The target, glucose-inhibited division protein B from an unclassified Veillonella: MGLHKVTTLHGRAEDISHDSAHREAYDLVTSRAVARLPVLLEWALPYVKQNGYMVALKGAAYEEEMAEASKALKILKGSIEQVKPVQLPTLDDKRAIIYIKKTGVTPKLYPRKPKDIKTKPLV

The starting binder, a 116-residue nanobody: EVQLVESGGGLVQAGGSLRLSCAASGSNYIALVMGWYRQAPGKQRVVVASILPIGIAFYSNSVKGRFTISRDNAKNTVYLQMNSLKPEDTAVYYCWLLTDDFRDYWGQGTQVTVSS

The predicted pose of the binder on its target:
Amino acid sequence: MGLHKVTTLHGRAEDISHDSAHREAYDLVTSRAVARLPVLLEWALPYVKQNGYMVALKGAAYEEEMAEASKALKILKGSIEQVKPVQLPTLDDKRAIIYIKKTGVTPKLYPRKPKDIKTKPLV
Amino acid sequence: EVQLVESGGGLVQAGGSLRLSCAASGSNYIALVMGWYRQAPGKQRVVVASILPIGIAFYSNSVKGRFTISRDNAKNTVYLQMNSLKPEDTAVYYCWLLTDDFRDYWGQGTQVTVSS
Repeated sequence: MGLHKVTTLHGRAEDISHDSAHREAYDLVTSRAVARLPVLLEWALPYVKQNGYMVALKGAAYEEEMAEASKALKILKGSIEQVKPVQLPTLDDKRAIIYIKKTGVTPKLYPRKPKDIKTKPLV
Repeated sequence: EVQLVESGGGLVQAGGSLRLSCAASGSNYIALVMGWYRQAPGKQRVVVASILPIGIAFYSNSVKGRFTISRDNAKNTVYLQMNSLKPEDTAVYYCWLLTDDFRDYWGQGTQVTVSS
């Protein structure tokens, strides 16, 4: 196994993950982008090595977003390994950290062009 | 504001051991990832190990089998047990924290020197 690599995705990530230097090159991926989980999965999973992880923090709708993500997980080759509910003492909003394991190779079609991801999410 | 306080660095002979610790202070944040980077003289800062709240750890190949990262979630503290130290492990070691707003926080660093 080569160097351990961690990245946080900053905004537009679709073109970069088609580059072999970045595609499936990271042990751990997080994302600053705000989007529903199926969209985040399509942006992030192409960066993750097999058996690596994507870490997502979701707000109050995290259970609904997880239900929406079943198709994306199957297509992109990821699996929700654990959901850790979290609370901040001064906030009453519901949050969770979702840990997604990369279980296989993401097909080369993904990520699709930005318009398709936005208008036809993998739901 | 999050502050990271490292301890445990020092001078050790090759083959020896050191244990680093790093406590993250502050409130109203969630620690998504904690870890250790190091920077040898004249080199870039590189990741040594990182760990998730659920206990899954990642290591660079140069330290795998010799170093062990662990964390105490209740104390927001991360540890690095460094065994079988080599002169090439000589570096400033930096604690690293990624929080829920996706900001990186760094400690001031602690010197580890391994004499041959």

The site was a stretch of target β-strands carrying Leu28, Tyr53, Val55, Leu57, Ile97 and Tyr99, bordered by loops carrying Arg32, Val86 and Leu88. Numbering is sequential along each chain, not by an antibody scheme. Below, residues belong to the binder unless marked as the target's. All structures and outcomes came from computational predictions of the interface, not from measurements.

## Mutant 1

With Ser50→Phe/Asp100→Trp, the binder was predicted to bind about as well as the starting design, the first baseline. In CDR2, Ser50 had hydrogen-bonded to target His4, whereas Phe50 found no lasting partner. In CDR3, Trp100 kept the aspartate's contact with target Leu57 and added target Leu88. Other contacts with target Gly2, His4 and Thr90 disappeared, so gains and losses may have cancelled. Neither swap was kept.

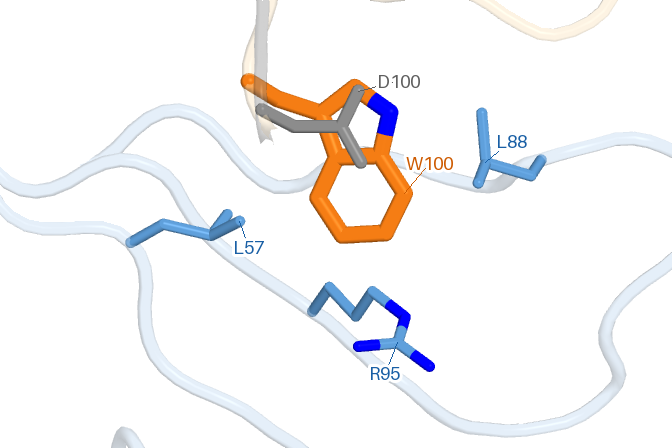
Asp100→Trp near target Leu57, Leu88 and Arg95, with the old side chain gray, the new one orange and target residues blue. In every panel, a dashed line is a polar contact in that particular model; some don't hold up in repeat predictions, and the text doesn't count them.

## Mutant 2

The Tyr29→Lys/Phe102→Tyr mutant was expected to bind less avidly than the baseline. Tyr29 in CDR1 had only grazed target Leu88, while Phe102 in CDR3 had rested against target Thr8, Thr30, Ser31 and Arg32. The mutant could not be placed reliably on the target, so there were no new contacts to explain the drop.

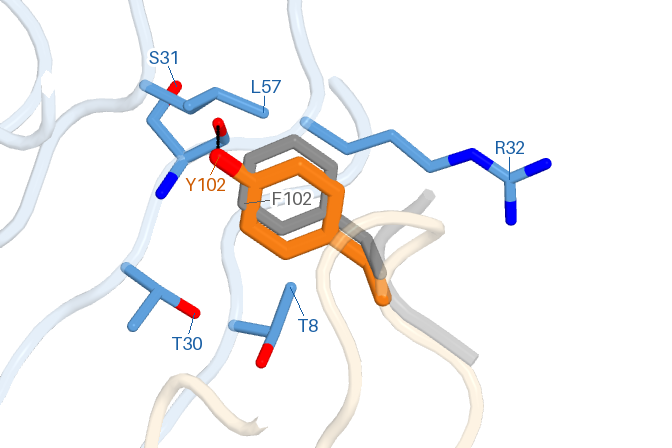
Phe102→Tyr beside target Thr8, Thr30, Ser31, Arg32 and Leu57.

## Mutant 3

Put simply, Phe58→Lys/Tyr59→Gln/Leu98→Tyr/Phe102→Glu made the modelled binder stick far less tightly. Phe58 in CDR2 had covered target His4, Asp27, Leu28 and Tyr53, with Tyr59 just brushing target His4. Leu98 and Phe102 had both contacted target Thr30. No dependable pose emerged. Putting charges in place of two well-packed rings was a plausible cause, though the four swaps could not be separated.

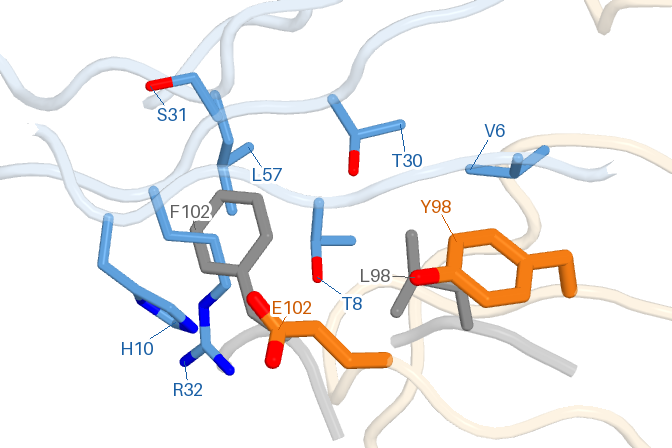
Phe102→Glu and Leu98→Tyr around target Thr8, Thr30, Ser31 and Arg32.

## Mutant 4

For Ile30→Gln/Leu32→Ile/Ser50→Phe/Ile54→Phe, the predicted strength of binding grew. The binder shifted on the site, and this time Phe50 met target Leu28. Phe54 in CDR2 kept the isoleucine's contacts with target Gln82 and Tyr99 and also reached target Tyr53, a sensible setting for an aromatic ring. In CDR1, Ile32 stayed against target Ile97, while Gln30 gave up packing against target Val86 and Leu88 and only skimmed target Lys84.

Elsewhere, Phe102 gained target Val55 and Ala56, though some contacts went, including Leu52 against target Leu28. Fuller coverage of the hydrophobic strands may explain the gain, but no swap was isolated. This mutant became the baseline.

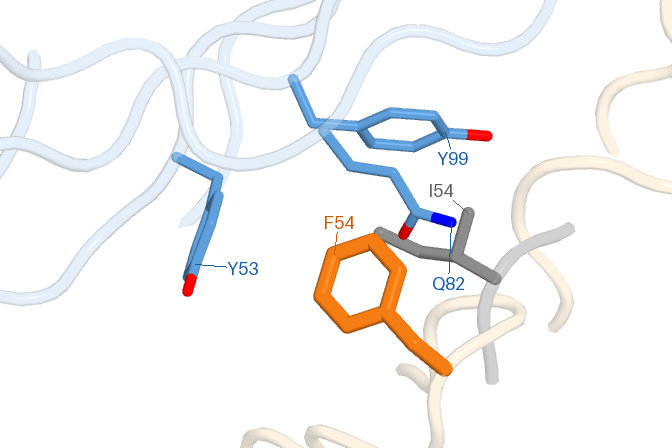
Ile54→Phe among target Tyr53, Gln82 and Tyr99.

## Mutant 5

In simulations of the complex, Phe50→Tyr/Leu52→Phe/Phe54→Tyr/Phe102→Trp was predicted to bind about as favorably as the baseline. Tyr50 hydrogen-bonded to the backbone of target Asp27 and Tyr53. Tyr54 bonded to target Glu81 but left target Tyr53. Phe52 added target Val55 and Tyr99, and Trp102 touched the same residues as Phe102. New hydrogen bonds often bring little net gain, because polar groups must shed water to form them, and that may have applied here. The baseline stayed as it was.

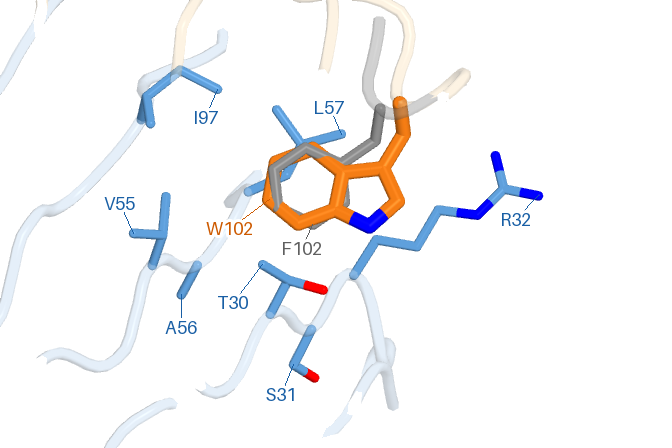
Phe102→Trp with target Thr30, Arg32, Val55, Leu57 and Ile97.

## Mutant 6

Once Ile56→Val/Asp100→Trp was made, the binder was predicted to bind better. Asp100 had touched only target Val86, whereas Trp100 spread across target Leu57, Val86, Leu88, Leu91, Arg95 and Ile97. The shorter Val56 mostly withdrew from target Tyr53. Gln30 gained hydrogen bonds to the backbone of target Pro85 and Gln87, and the Ile32 backbone bonded to target Tyr99.

An indole suits this largely aliphatic patch better than a carboxylate, although the two swaps were not tested apart. The same tryptophan had reached much less of the patch in mutant 1, so its value probably depended on the shifted pose. Both swaps went into the baseline.

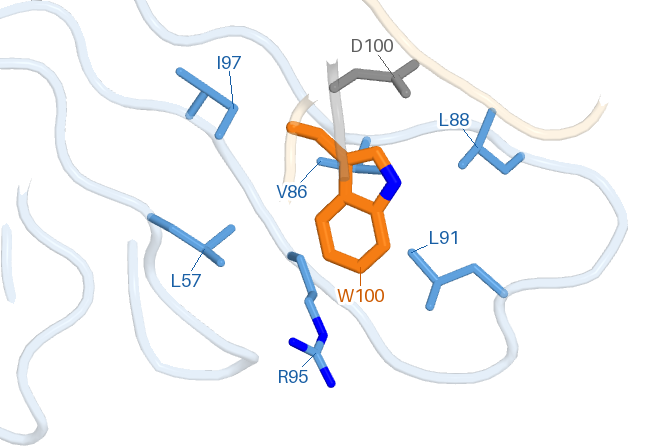
Asp100→Trp amid target Leu57, Val86, Leu88, Leu91, Arg95 and Ile97.

## Mutant 7

The Asn28→Leu/Phe58→Arg mutant was expected to bind far less avidly than the baseline. Asn28 had hydrogen-bonded to target Thr90, which a leucine side chain cannot do, and Leu28 made no stable contact. Phe58 had lain against target Asp27, Gly52 and Tyr53. Arg58 instead bonded to the backbone of target Asn51 and sat near the like charge of target Lys101. Lost packing, repulsion and the missing Asn28 bond could each have contributed.

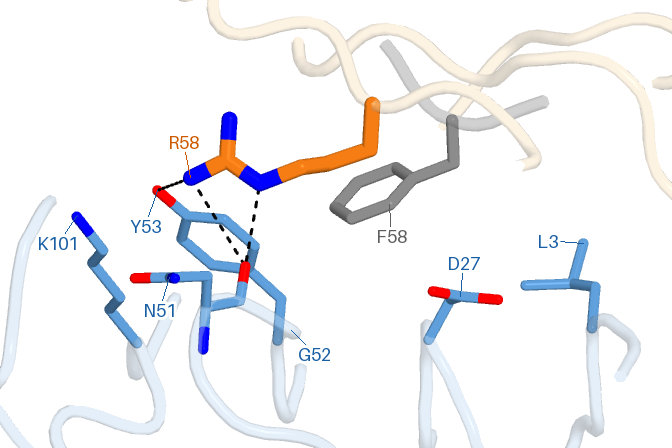
Phe58→Arg near target Asp27, Asn51, Gly52, Tyr53 and Lys101.

## Mutant 8

Ile32→Tyr/Trp100→Phe made the binder stick far less tightly in the prediction. Tyr32 added target Val55 but lost the backbone hydrogen bond to target Tyr99. Phe100 kept much of the tryptophan's patch yet fell short of target Leu91 and Arg95. Gln30 also lost its bonds to the target backbone. Extra bulk at position 32 may have displaced CDR1 while the smaller ring left the patch underfilled.

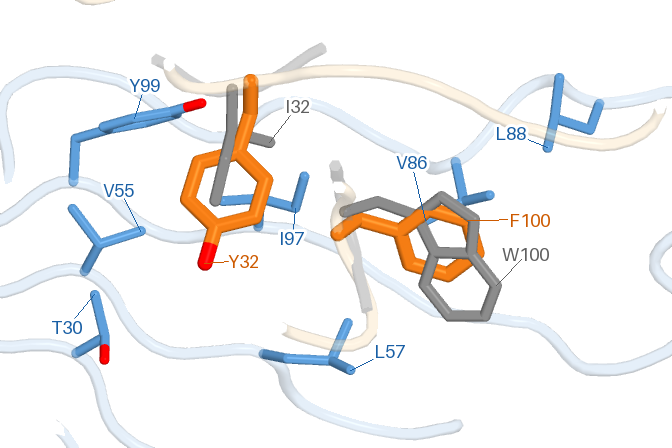
Trp100→Phe and Ile32→Tyr with target Val55, Leu57, Val86, Leu88, Ile97 and Tyr99.

## Mutant 9

For Phe50→Trp/Leu98→Tyr, the computed strength of binding shrank. Trp50 held on to target Leu28 but exchanged target Leu3 and Asp27 for His4. Tyr98 met target Val6 and Thr30, where the leucine had met target Lys5, and Phe102 lost target Val55. Both replacements were larger and may have nudged their neighbors out of place, but the contacts offered no clear cause.

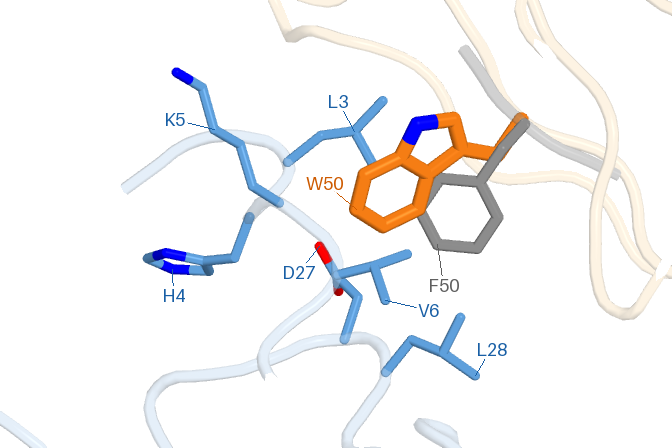
Phe50→Trp beside target Leu3, His4, Asp27 and Leu28.

## Mutant 10

In the modelled complex, Pro53→Phe/Phe102→Val was predicted to bind less favorably than the baseline. Phe53 in CDR2 kept the proline's contact with target Tyr99 and added target Lys84. Phe102 had spanned target Thr30 to Arg32 and Val55 to Leu57, but Val102 reached only target Arg32. Valine was probably too short to bridge those segments, although the swap at position 53 may have shared the blame.

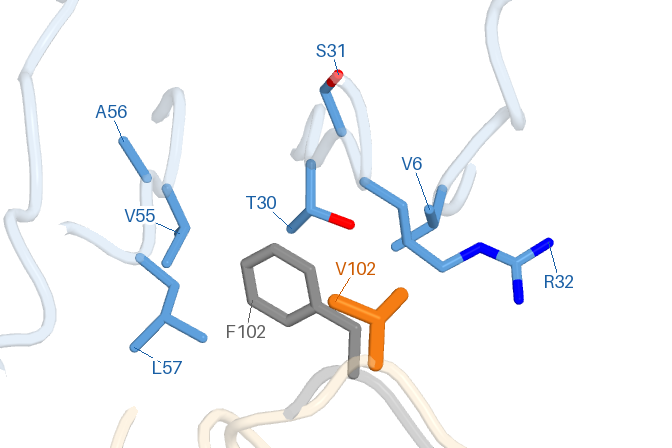
Phe102→Val facing target Thr30, Ser31, Arg32, Val55, Ala56 and Leu57.

## Mutant 11

With Tyr29→Asp/Phe54→Val/Phe58→Asn/Leu98→Ile, the binder was predicted to bind far worse. Val54 retained target Gln82 but lost target Tyr53 and Tyr99. Asn58 traded the ring's packing for a hydrogen bond to the backbone of target Asn51. Position 29 remained marginal, and position 98 moved from target Lys5 to His4. Stripping two rings from around target Tyr53 seemed the likeliest cause, and Trp100 also lost target Leu91 and Arg95.

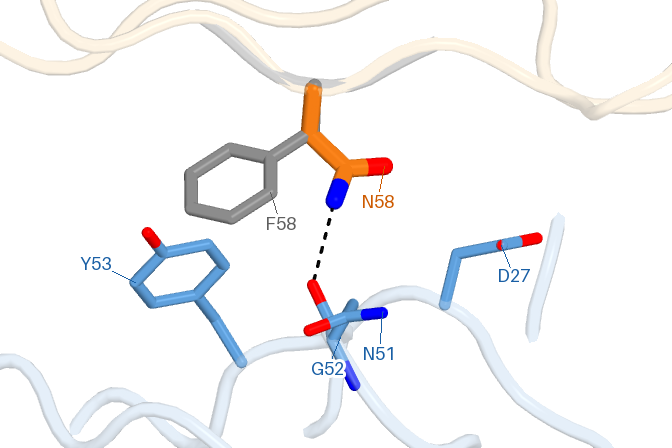
Phe58→Asn near target Asp27, Asn51, Gly52 and Tyr53, with the old binder laid onto the new pose.

## Mutant 12

The Leu52→Phe/Phe54→Ile/Phe58→Ile/Asp101→Asn mutant was expected to bind much less avidly than the baseline. Phe52 touched target Tyr53 and Tyr99 just as the leucine had, and Asn101 in CDR3 made a backbone hydrogen bond to target Arg32. However, Ile54 kept only target Gln82, and Ile58 only target Tyr53. Since isoleucine is also hydrophobic, this suggested that the reach and flat faces of the rings mattered.

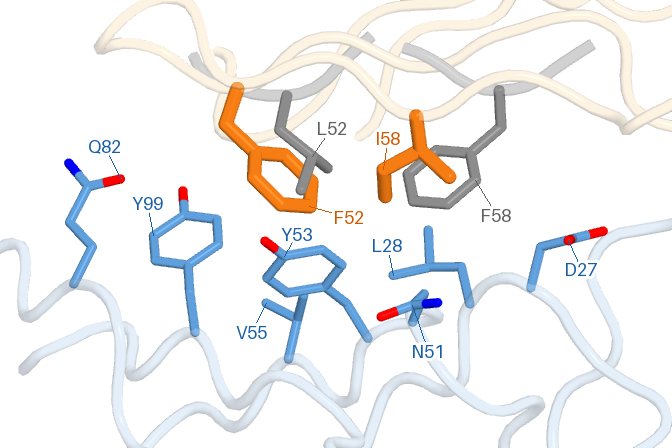
Leu52→Phe and Phe58→Ile with target Asp27, Leu28, Tyr53, Val55 and Tyr99.

## Mutant 13

In short, Leu52→Pro/Phe58→Leu/Leu98→Ala/Asp101→Asn greatly loosened the binder's predicted hold. The swaps replaced side chains that had packed against target Lys5, Asp27, Gly52, Tyr53 and Tyr99, and the mutant settled into no trustworthy pose. Proline may have distorted the CDR2 backbone while the smaller side chains at 58 and 98 gave up surface, but this remained conjecture.

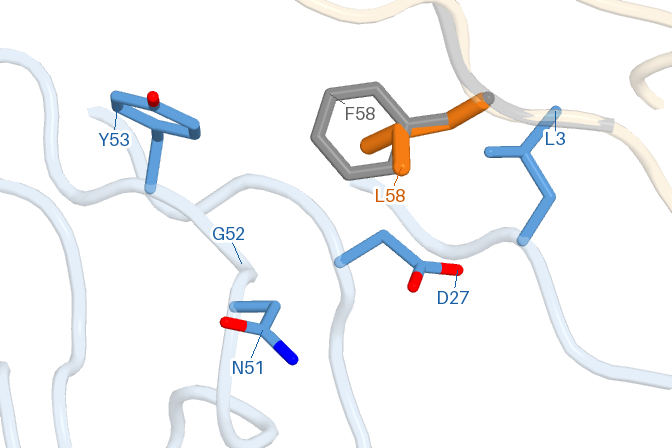
Phe58→Leu near target Asp27, Gly52 and Tyr53, with the mutant laid onto the baseline's pose.

## Mutant 14

For Phe50→Ser/Phe54→Ser, the computed strength of binding fell sharply. Phe50 had leaned on target Leu3, Asp27 and Leu28, but Ser50 held nothing consistently. Ser54 lost target Tyr53 and Tyr99 and merely brushed target Glu81 and Gln82. The Ile32 backbone bond to target Tyr99 went too. Small polar side chains presumably left this nonpolar surface uncovered.

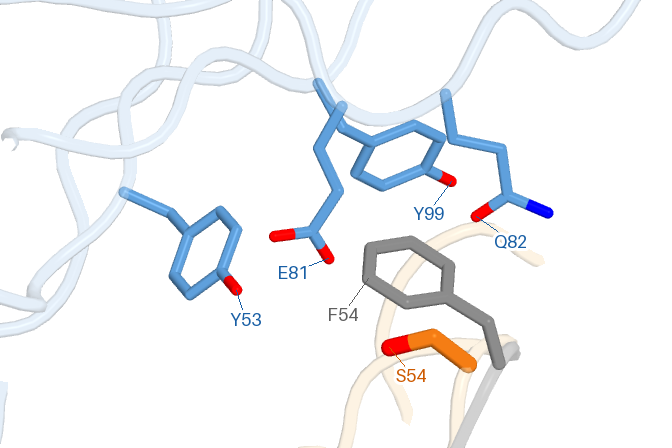
Phe54→Ser among target Tyr53, Glu81, Gln82 and Tyr99.

## Mutant 15

In simulations, Trp100→Asn/Phe102→Trp was predicted to bind less favorably than the baseline. Asn100 kept only target Val86 from the tryptophan's broad patch, the pose moved, and Gln30 lost its bonds to the target backbone. Trp102 preserved the phenylalanine's contacts and added target Ile97. Because Trp102 had been tolerated in mutant 5, position 100 was the more probable source of the loss.

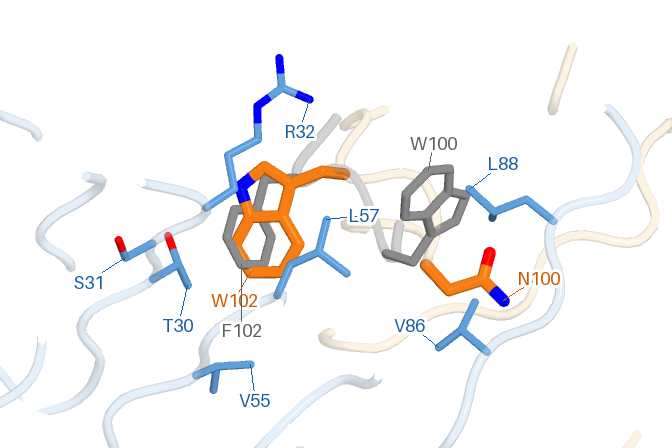
Phe102→Trp and Trp100→Asn with target Thr30, Arg32, Val55, Leu57, Val86 and Leu88.

## Mutant 16

With Ala31→Asp/Asp101→Asn, the binder was predicted to bind better than the baseline. Ala31 in CDR1 had no regular partner, and Asp31 only grazed target Tyr99. Asn101, like the aspartate before it, sat at the fringe of target Arg32 and Leu57. The pair moved a negative charge from CDR3 to CDR1, but the contacts did not explain the improvement. Both swaps were kept.

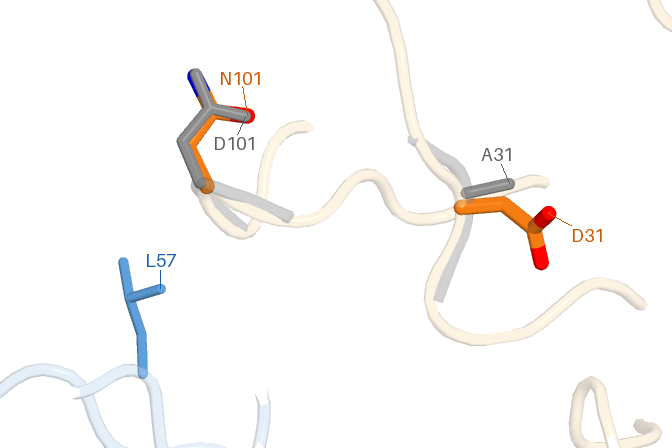
Asp101→Asn and Ala31→Asp, shown with target Leu57.

## The final design and what the target favored

The best design overall was mutant 16: EVQLVESGGGLVQAGGSLRLSCAASGSNYQDIVMGWYRQAPGKQRVVVAFILPFGVAFYSNSVKGRFTISRDNAKNTVYLQMNSLKPEDTAVYYCWLLTWNFRDYWGQGTQVTVSS

It combined the swaps of mutants 4, 6 and 16, had a confidently modelled interface, and was predicted to bind far better than the starting nanobody.

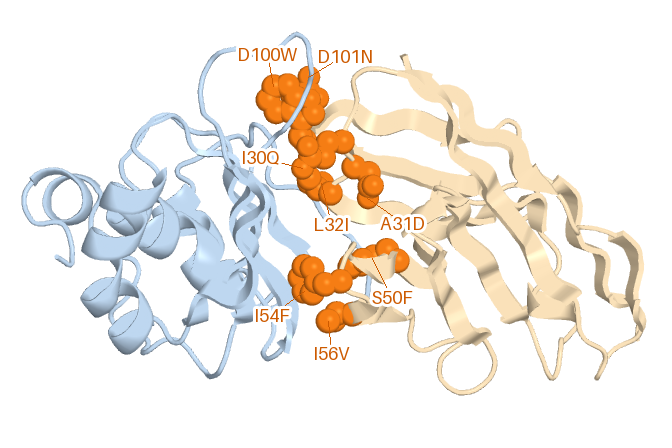
The whole final complex, with the target pale blue, the binder pale orange and side chains that differ from the start as orange spheres.

The predictions favored aromatic side chains spread across the target's strands, although every mutant carried several swaps, so individual roles were inferred. In CDR2, that meant Phe50 against target Leu28, Phe54 against target Tyr53 and Tyr99, and Phe58 over target Asp27, Gly52 and Tyr53. In CDR3, it meant Trp100 in the patch around target Val86, Leu88 and Leu91, and Phe102 bridging the segments around target Ser31 and Val55. Tyrosines at 50 and 54, phenylalanine at 52 and tryptophan at 102 were tolerated as a set. CDR1 supplied hydrogen bonds through Asn28, Gln30 and the backbone of Ile32.

The predictions disfavored mutants that replaced those rings with small, aliphatic or charged residues, even when a new hydrogen bond appeared, and every mutant that removed Phe58 fared far worse. Bigger was not automatically better, since mutants carrying Tyr32, Trp50, Phe53 or Tyr98 also lost ground. The favored binder had rings sized to their patches, with its CDR1 hydrogen bonds intact.